User: A lysine on one strand of my target is flanked by aspartates from an antibody Fv. The target is a carboxypeptidase regulatory-like domain-containing protein from Pirellulaceae, possibly just one domain of it.

Target: MNTTKPYGYLWLGIVLLGLAPMLGCDKSVATHPVSGKVVLANGSPANGGIVKFRTTSEEGEMVKASGKIQSDGSFQLSTFEDGDGALEGDHEVILFSPASGDGNVSVAPNFASKYRNYETSGLKFAIAPGENDIVIQLEAR

Starting Fv: VH: QVQLVQSGAEVKKPGASVKVSCKAFGYNITKYYLHWVRQAPGQGLEWVGWITDFRNRANYAQKFQGRVTMTRDTSISTAYMELSRLRSDDTAVYYCARDGDPGDAFAIWGQGTMVTVSS VL: DIQMTQSPSSVSASVGDRVTIACRASESTDDLLNWYQQRPGKAPQLLIYATDNLESGVPSRFSGSGSGTDFTLTINSLQPEDFATYYCQQEYHRPYTFGGGTKLEIK

Backbone model:
Amino acid sequence: MNTTKPYGYLWLGIVLLGLAPMLGCDKSVATHPVSGKVVLANGSPANGGIVKFRTTSEEGEMVKASGKIQSDGSFQLSTFEDGDGALEGDHEVILFSPASGDGNVSVAPNFASKYRNYETSGLKFAIAPGENDIVIQLEAR
Amino acid sequence: QVQLVQSGAEVKKPGASVKVSCKAFGYNITKYYLHWVRQAPGQGLEWVGWITDFRNRANYAQKFQGRVTMTRDTSISTAYMELSRLRSDDTAVYYCARDGDPGDAFAIWGQGTMVTVSS
Amino acid sequence: DIQMTQSPSSVSASVGDRVTIACRASESTDDLLNWYQQRPGKAPQLLIYATDNLESGVPSRFSGSGSGTDFTLTINSLQPEDFATYYCQQEYHRPYTFGGGTKLEIK
């Protein structure tokens, strides 16, 4: 019969929380944590750069998330607040090469030019509710 | 061919309101954020806010909160910025600007609208 | 708000010179730092986005560099059309703030 009993402690907490107003976040929407890693064609992690994700909302608007690619290739996305992730849904993804000193960065990745524009990038990832861990594997050229 | 064309110059008295229009050509205005930036004579650039249809939201810099309203009429591809309770230090050129693709930087700018507030 | 400080506020230079303009943010910008050129009487035009990415159509004599809070715009071999005012801008945290500008004048 354990036809549902686990609400014993939920019974105490949830009934009381049901009285609290939930109207404090009218400028925010639910985002979900997104972390990931950018991997170059040769299998090495990217060392720097910026990743950007965009999706079309249910209302037809573009919503963008971005993150700095760390020295180990890792990134975390921010949409509205630092580290808040991205909206649920299918995202198109682009990459910007890392910042260079006086016009030449000999050790940082220079991502293929197709990855700089949403129309040519070809990178797409679905974001789901809950935690998201994404590997962005780049191709040669 | 992407272009933003703004309404003409305005002269207003303190306490009045002004509504500046920004008509978009060559793209779908529901697919990009539109920003408003102003520049007082001889001064630098100041971000006023941005508008999106996402949840019918606009976001304004705090110093303009309560005095500015940004709207869009998608049927005529036109955005608006209305600034109320004008004072002399609101005298500026007001620009609309679209965020870019691939970056978020302001790649496309309107020509600017001079708003002069004087008694 | 993230404060953006540009230096110098003005610079005089000759055609052919190399010019550097500095921009400092009061907090990290995650390298989301842009540069704009504004010619007299005109709207600003995007030169560089995300620290060092040249906008389409921008001449290669323009370059950007830096990270974190310290950024530089460099113009190699200055041309007559480059005499303008230059602004940096951060797009990491709203409100998106601009530097005070650097006016580049003919010497």

Reply: That is target K64, which forms salt bridges with heavy D99 and D104. Antibody residues are marked heavy or light, and numbering runs sequentially along each chain. All structures and binding effects here are computed, and none is measured in a laboratory.

User: Heavy D53 in CDR-H2 sits near the like charge of target E61, heavy D104 in CDR-H3 pairs with target K52 and K64, and light Y49 in the framework rests on target F96. Is heavy D53I + heavy D104G + light Y49W likely to reinforce the interaction?

Reply: No, it is likely to undermine it severely. The model gives no reliable pose, so the new contacts are unknown. Removing an aspartate that pairs with target lysines is a plausible cost, but the changes cannot be separated.

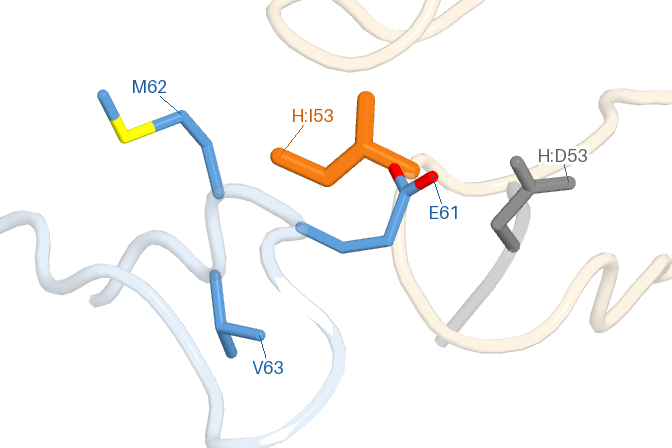
Heavy D53I is overlaid on the earlier pose near target E61, M62 and V63, with the old side chain gray, the new one orange and the target blue. The close-ups each come from a single predicted structure, whose polar contacts are dashed; the text follows the consensus of the predictions, so the two can differ.

User: In CDR-H2, heavy F54 nestles among target V29, S57, V63, F80 and L87, and heavy R57 grazes target S28. Heavy D101 brushes target R54 and Y118. Classify the effect of heavy F54N + heavy R57Q + heavy D101Y on binding.

Reply: Predicted binding is decreased, so the starting design stays. The pose is uncertain, though a small polar asparagine may be a poor substitute for a ring in that largely hydrophobic patch.

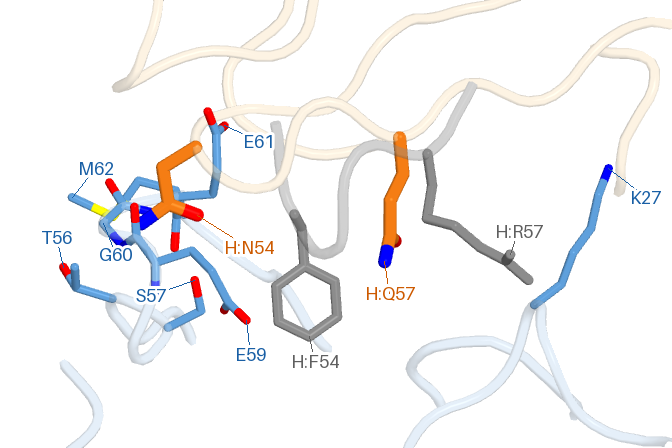
Heavy F54N + heavy R57Q are overlaid on the earlier pose near target S57, E59 and E61.

User: In CDR-H1, heavy K31 leans on target M62, and heavy Y33 skims target M62, V63 and K64. Heavy P102 in CDR-H3 meets target F96. Does heavy K31Y + heavy Y33L + heavy P102W bind less or more avidly than the starting design?

Reply: Far less avidly, by prediction. With no dependable pose, contacts cannot explain why, and none of these changes is kept.

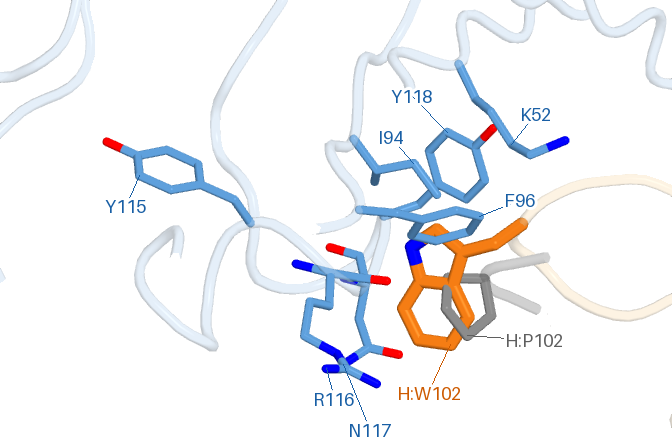
Heavy P102W is overlaid on the earlier pose near target I94, F96, N117 and Y118.

User: Heavy T30 in CDR-H1 just reaches target G60, E61 and M62, and light H93 in CDR-L3 grazes target D82. Is heavy T30K + light H93K predicted to strengthen or weaken binding?

Reply: It is predicted to strengthen it, making this the best design so far. The pose shifts, and heavy K30 lies along target G60 and E61, hydrogen-bonds to the target E59 backbone and pairs main chain to main chain with target M62. Heavy P102 reaches target N117, while heavy R55 loses its salt bridge to target E59. Light K93 still only grazes target D82. Positive charge may suit these acidic surroundings, though neither change is tested alone.

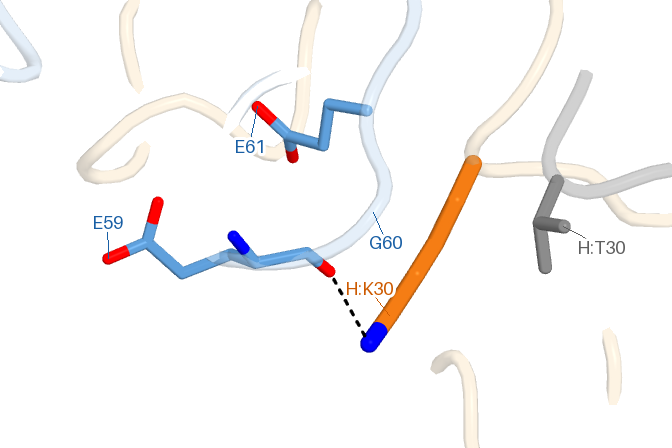
Heavy T30K is shown beside target E59, G60 and E61.

User: Light T51 in CDR-L2 rests against target A99. What's the likely effect of light T51A?

Reply: Likely no real change, so threonine stays. Alanine makes only faint contact with target A99, and heavy R55 regains its salt bridge to target E59. The threonine's packing seems to contribute little.

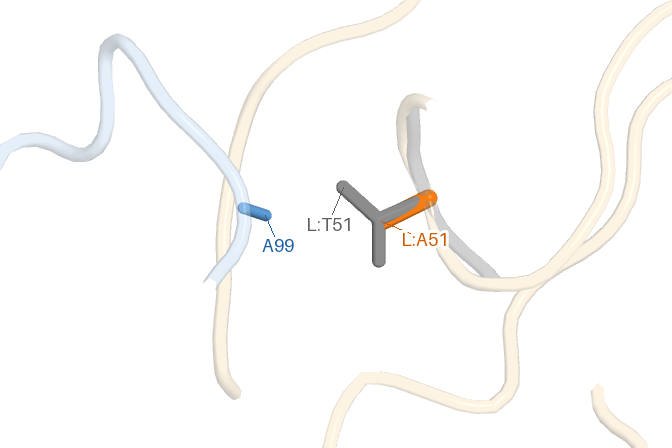
Light T51A is shown beside target A99.

User: Heavy P102 now contacts target F96, R116 and N117. Light L32 in CDR-L1 meets target I50, and light D52 in CDR-L2 meets target A99. What is the expected outcome of heavy P102N + light L32F + light D52S?

Reply: Probably much improved binding, and all three changes carry forward. Heavy N102 sits against target I94 and F96 and hydrogen-bonds to target N117. Light F32 covers target I50, S66 and G67, while light S52 stays on target A99. Heavy Y33 settles onto target M62 and K64, and the heavy G103 backbone bonds to target K52, although heavy D104 loses its bridge to target K64. New hydrogen bonds and broader packing may share the credit.

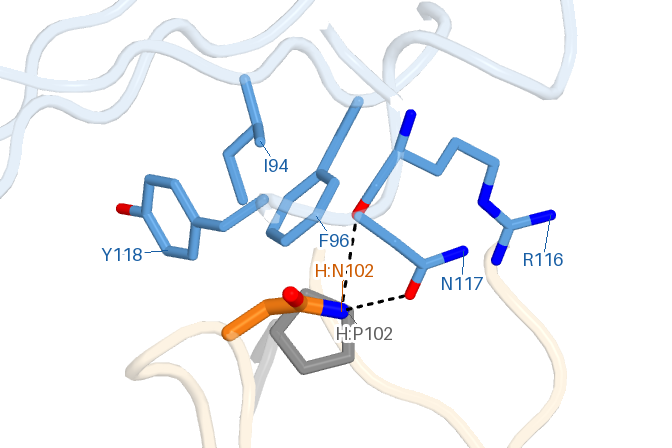
Heavy P102N is shown among target I94, F96, R116, N117 and Y118.

User: Heavy N102 and light F32 hold those contacts, while light E91 in CDR-L3 has no lasting partner on the target. Is heavy N102H + light F32Y + light E91D likely to reinforce the interaction?

Reply: No, it is likely to undermine it greatly. Heavy H102 only skims the patch where asparagine forms a hydrogen bond, and light R94 loses its salt bridge to target E81. Light Y32 adds hydrogen bonds to target S66 and the G67 backbone, apparently without compensating. The larger histidine may fit poorly, but it is not isolated here.

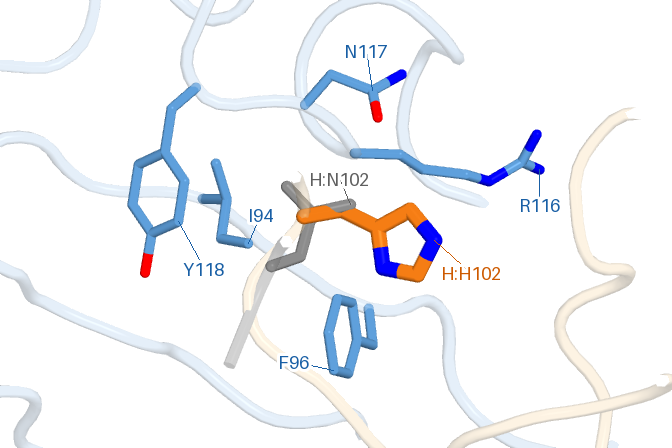
Heavy N102H is shown with target I94, F96, N117 and Y118.

User: Heavy T52 in CDR-H2 makes glancing contact with target M62. Classify the effect of heavy T52I as increased, decreased or unchanged binding.

Reply: Increased, in the prediction, and this becomes the best design so far. Isoleucine reaches target F80, whose aromatic ring probably favors a larger, nonpolar neighbor over threonine.

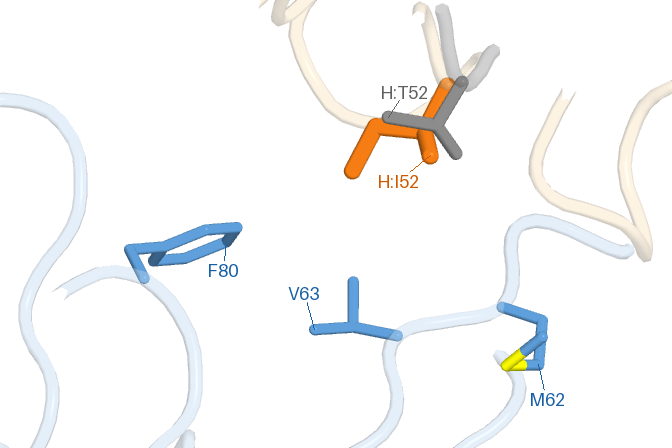
Heavy T52I is shown with target M62, V63 and F80.

User: Heavy Y33 lies across target M62 and K64 and hydrogen-bonds to the latter's backbone. Does heavy Y33D bind less or more avidly than the best design so far?

Reply: Much less avidly, as modelled. Aspartate forms a salt bridge with target K64, but heavy W50 leaves target F80 and light R94 loses target E81. The new charge pair apparently cannot replace the tyrosine's packing and backbone bond.

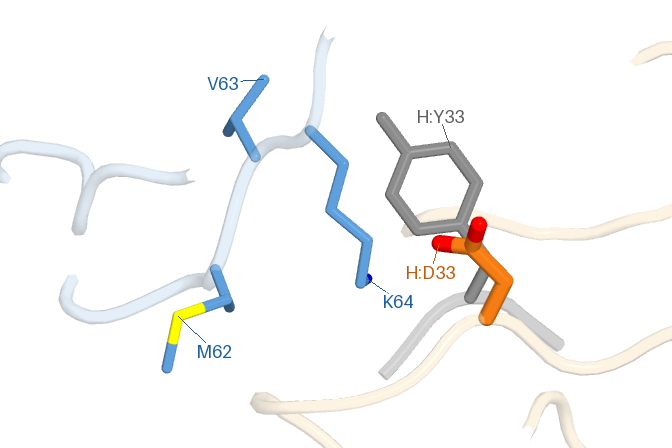
Heavy Y33D is shown beside target M62, V63 and K64.

User: Alongside that tyrosine, heavy D99 in CDR-H3 pairs with target K64. Light R94 in CDR-L3 bonds to the target F80 backbone and pairs with target E81. Is heavy Y33L + heavy D99Q + light R94S predicted to strengthen or weaken binding?

Reply: It is predicted to weaken it sharply. In a shifted pose, heavy L33 meets target E61, heavy Q99 bonds to the target M62 backbone, and light S94 hardly reaches target F80. Heavy K30 also loses its main-chain bond. Removing the ring and the salt bridges together probably leaves the antibody poorly anchored.

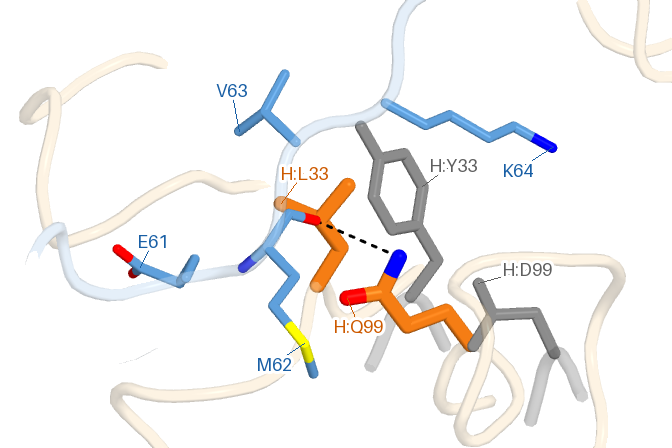
Heavy Y33L + heavy D99Q are shown along target E61 through K64.

User: Heavy K30 rests on target G60 and shares a main-chain bond with target M62. What's the likely effect of heavy K30D?

Reply: Likely a loss in binding, so lysine stays. Aspartate merely brushes both residues, and heavy Y33 slips off target M62. Threonine also makes little contact here, suggesting that lysine's length or charge helps seat the loop. Target E59 and E61 may also repel an acid.

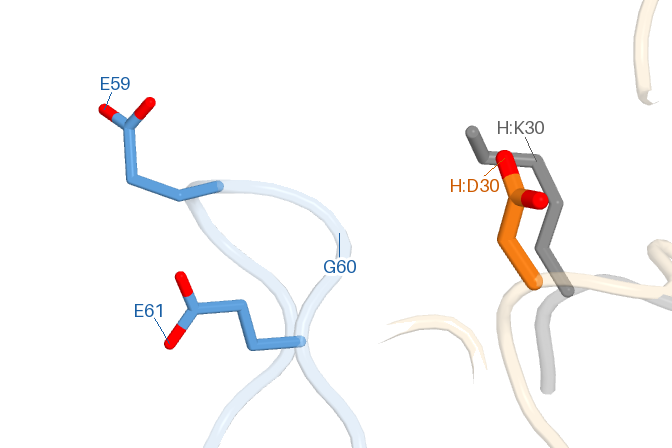
Heavy K30D is shown near target E59, G60 and E61.

User: Heavy Y33 holds target M62 and K64, and heavy I52 touches target F80. Heavy N102 now sits among target I94, F96, N117 and Y118, bonding to target N117 and the R116 and Y118 backbones. What is the expected outcome of heavy Y33I + heavy I52F + heavy N102P?

Reply: Probably greatly diminished binding. Heavy F52 reaches target E61, V63 and F80, but heavy I33 has no stable contact and heavy P102 keeps only target Y118. The bridge from heavy D99 to target K64 also goes. Isoleucine and proline cannot make side-chain hydrogen bonds, which may explain part of the loss.

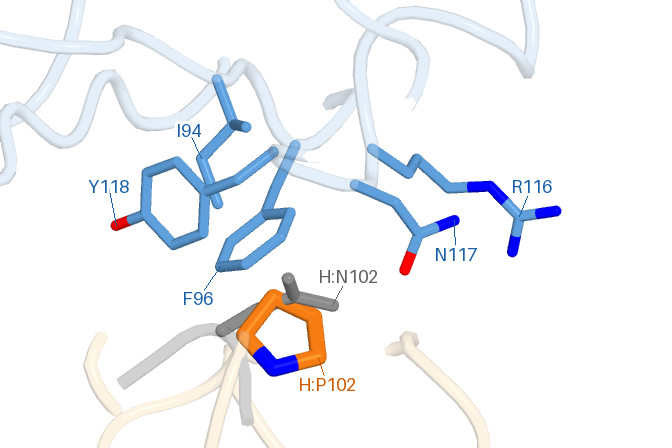
Heavy N102P is shown among target F96, R116, N117 and Y118.

User: Heavy D53 presses against target E61 despite their shared charge. Is heavy D53S likely to reinforce the interaction?

Reply: No, it is likely left about as is, and aspartate stays. Serine still touches target E61, while heavy Y33 loses target M62 and heavy F54 loses target F80. Either the repulsion is mild or the lost packing offsets its removal.

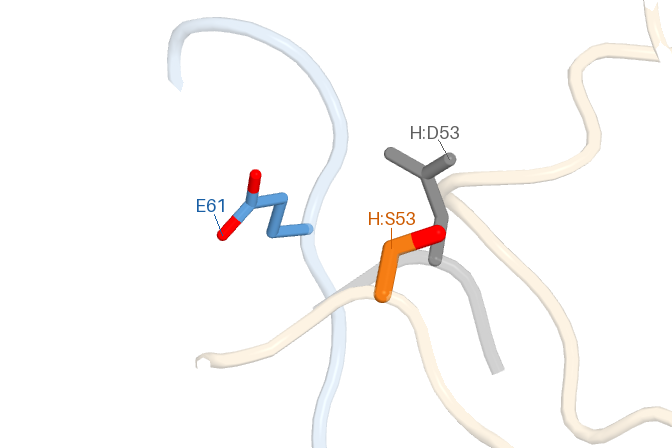
Heavy D53S is shown beside target E61.

User: Light F32 spans target I50, S66 and G67. Classify the effect of light F32V on binding.

Reply: Computed binding is decreased. Valine scarcely reaches target I50 and is probably too short to cover this strand surface, so phenylalanine stays.

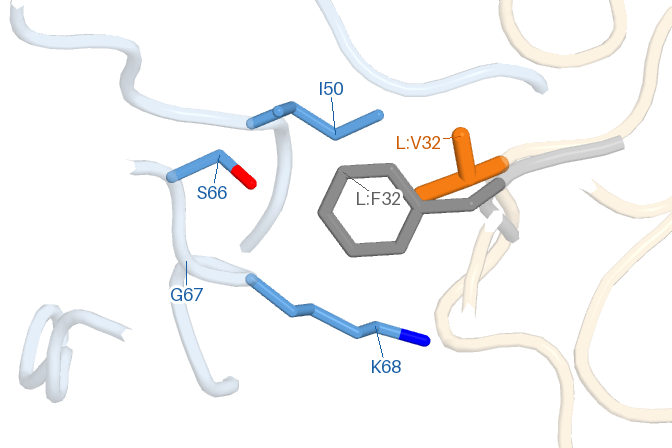
Light F32V is shown with target I50, S66, G67 and K68.

User: Heavy Y33 still contacts target M62 and K64, with its bond to the latter's backbone. Does heavy Y33W bind less or more avidly than the best design so far?

Reply: Less avidly, by prediction. Tryptophan lies on target V63 and K64 and bonds to the target M62 backbone instead, while heavy N102 loses its bond to target Y118. Tyrosine's size and hydroxyl placement seem to matter beyond simply being aromatic.

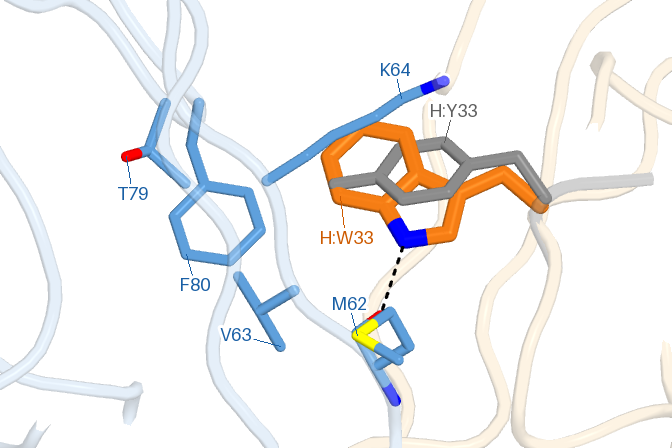
Heavy Y33W is shown with target M62, V63, K64 and F80.

User: Which design is best overall?

Reply: The one carrying heavy T30K + heavy T52I + heavy P102N + light L32F + light D52S + light H93K. It is predicted to bind far better than the start, with a confidently modelled interface.

Final Fv: VH: QVQLVQSGAEVKKPGASVKVSCKAFGYNIKKYYLHWVRQAPGQGLEWVGWIIDFRNRANYAQKFQGRVTMTRDTSISTAYMELSRLRSDDTAVYYCARDGDNGDAFAIWGQGTMVTVSS VL: DIQMTQSPSSVSASVGDRVTIACRASESTDDFLNWYQQRPGKAPQLLIYATSNLESGVPSRFSGSGSGTDFTLTINSLQPEDFATYYCQQEYKRPYTFGGGTKLEIK

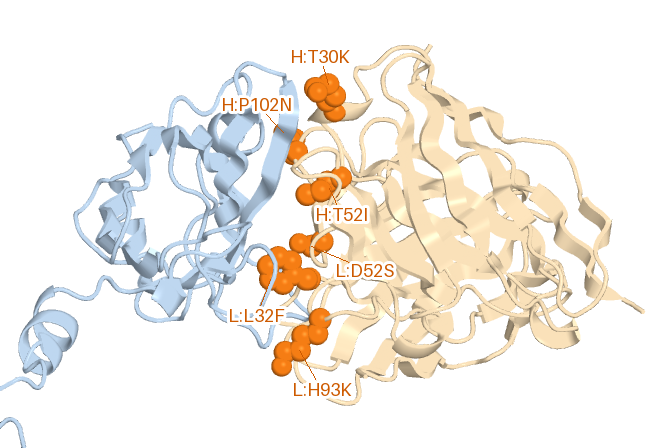
The final complex shows the target in pale blue and the antibody in pale orange, with changed side chains as orange spheres.

User: What does this target want from a binder?

Reply: The predictions favor a close fit along target G60 to K64, with lysine at heavy 30 and tyrosine at heavy 33. They also favor nonpolar isoleucine at heavy 52 against target F80, and a broad phenylalanine at light 32 over target I50, S66 and G67. Single changes support each of these choices.

Grouped changes suggest, less firmly, a small hydrogen-bonding asparagine at heavy 102 and a hydrophobic ring at heavy 54. They also point to keeping the acids at heavy 99 and 104, the former paired with target K64, and arginine at light 94 for target E81.

Light 51 tolerates alanine and heavy 53 tolerates serine, without predicted gain. The predictions argue against an acid at heavy 30, a short side chain at light 32, and replacing heavy Y33, even for a new salt bridge or a larger ring.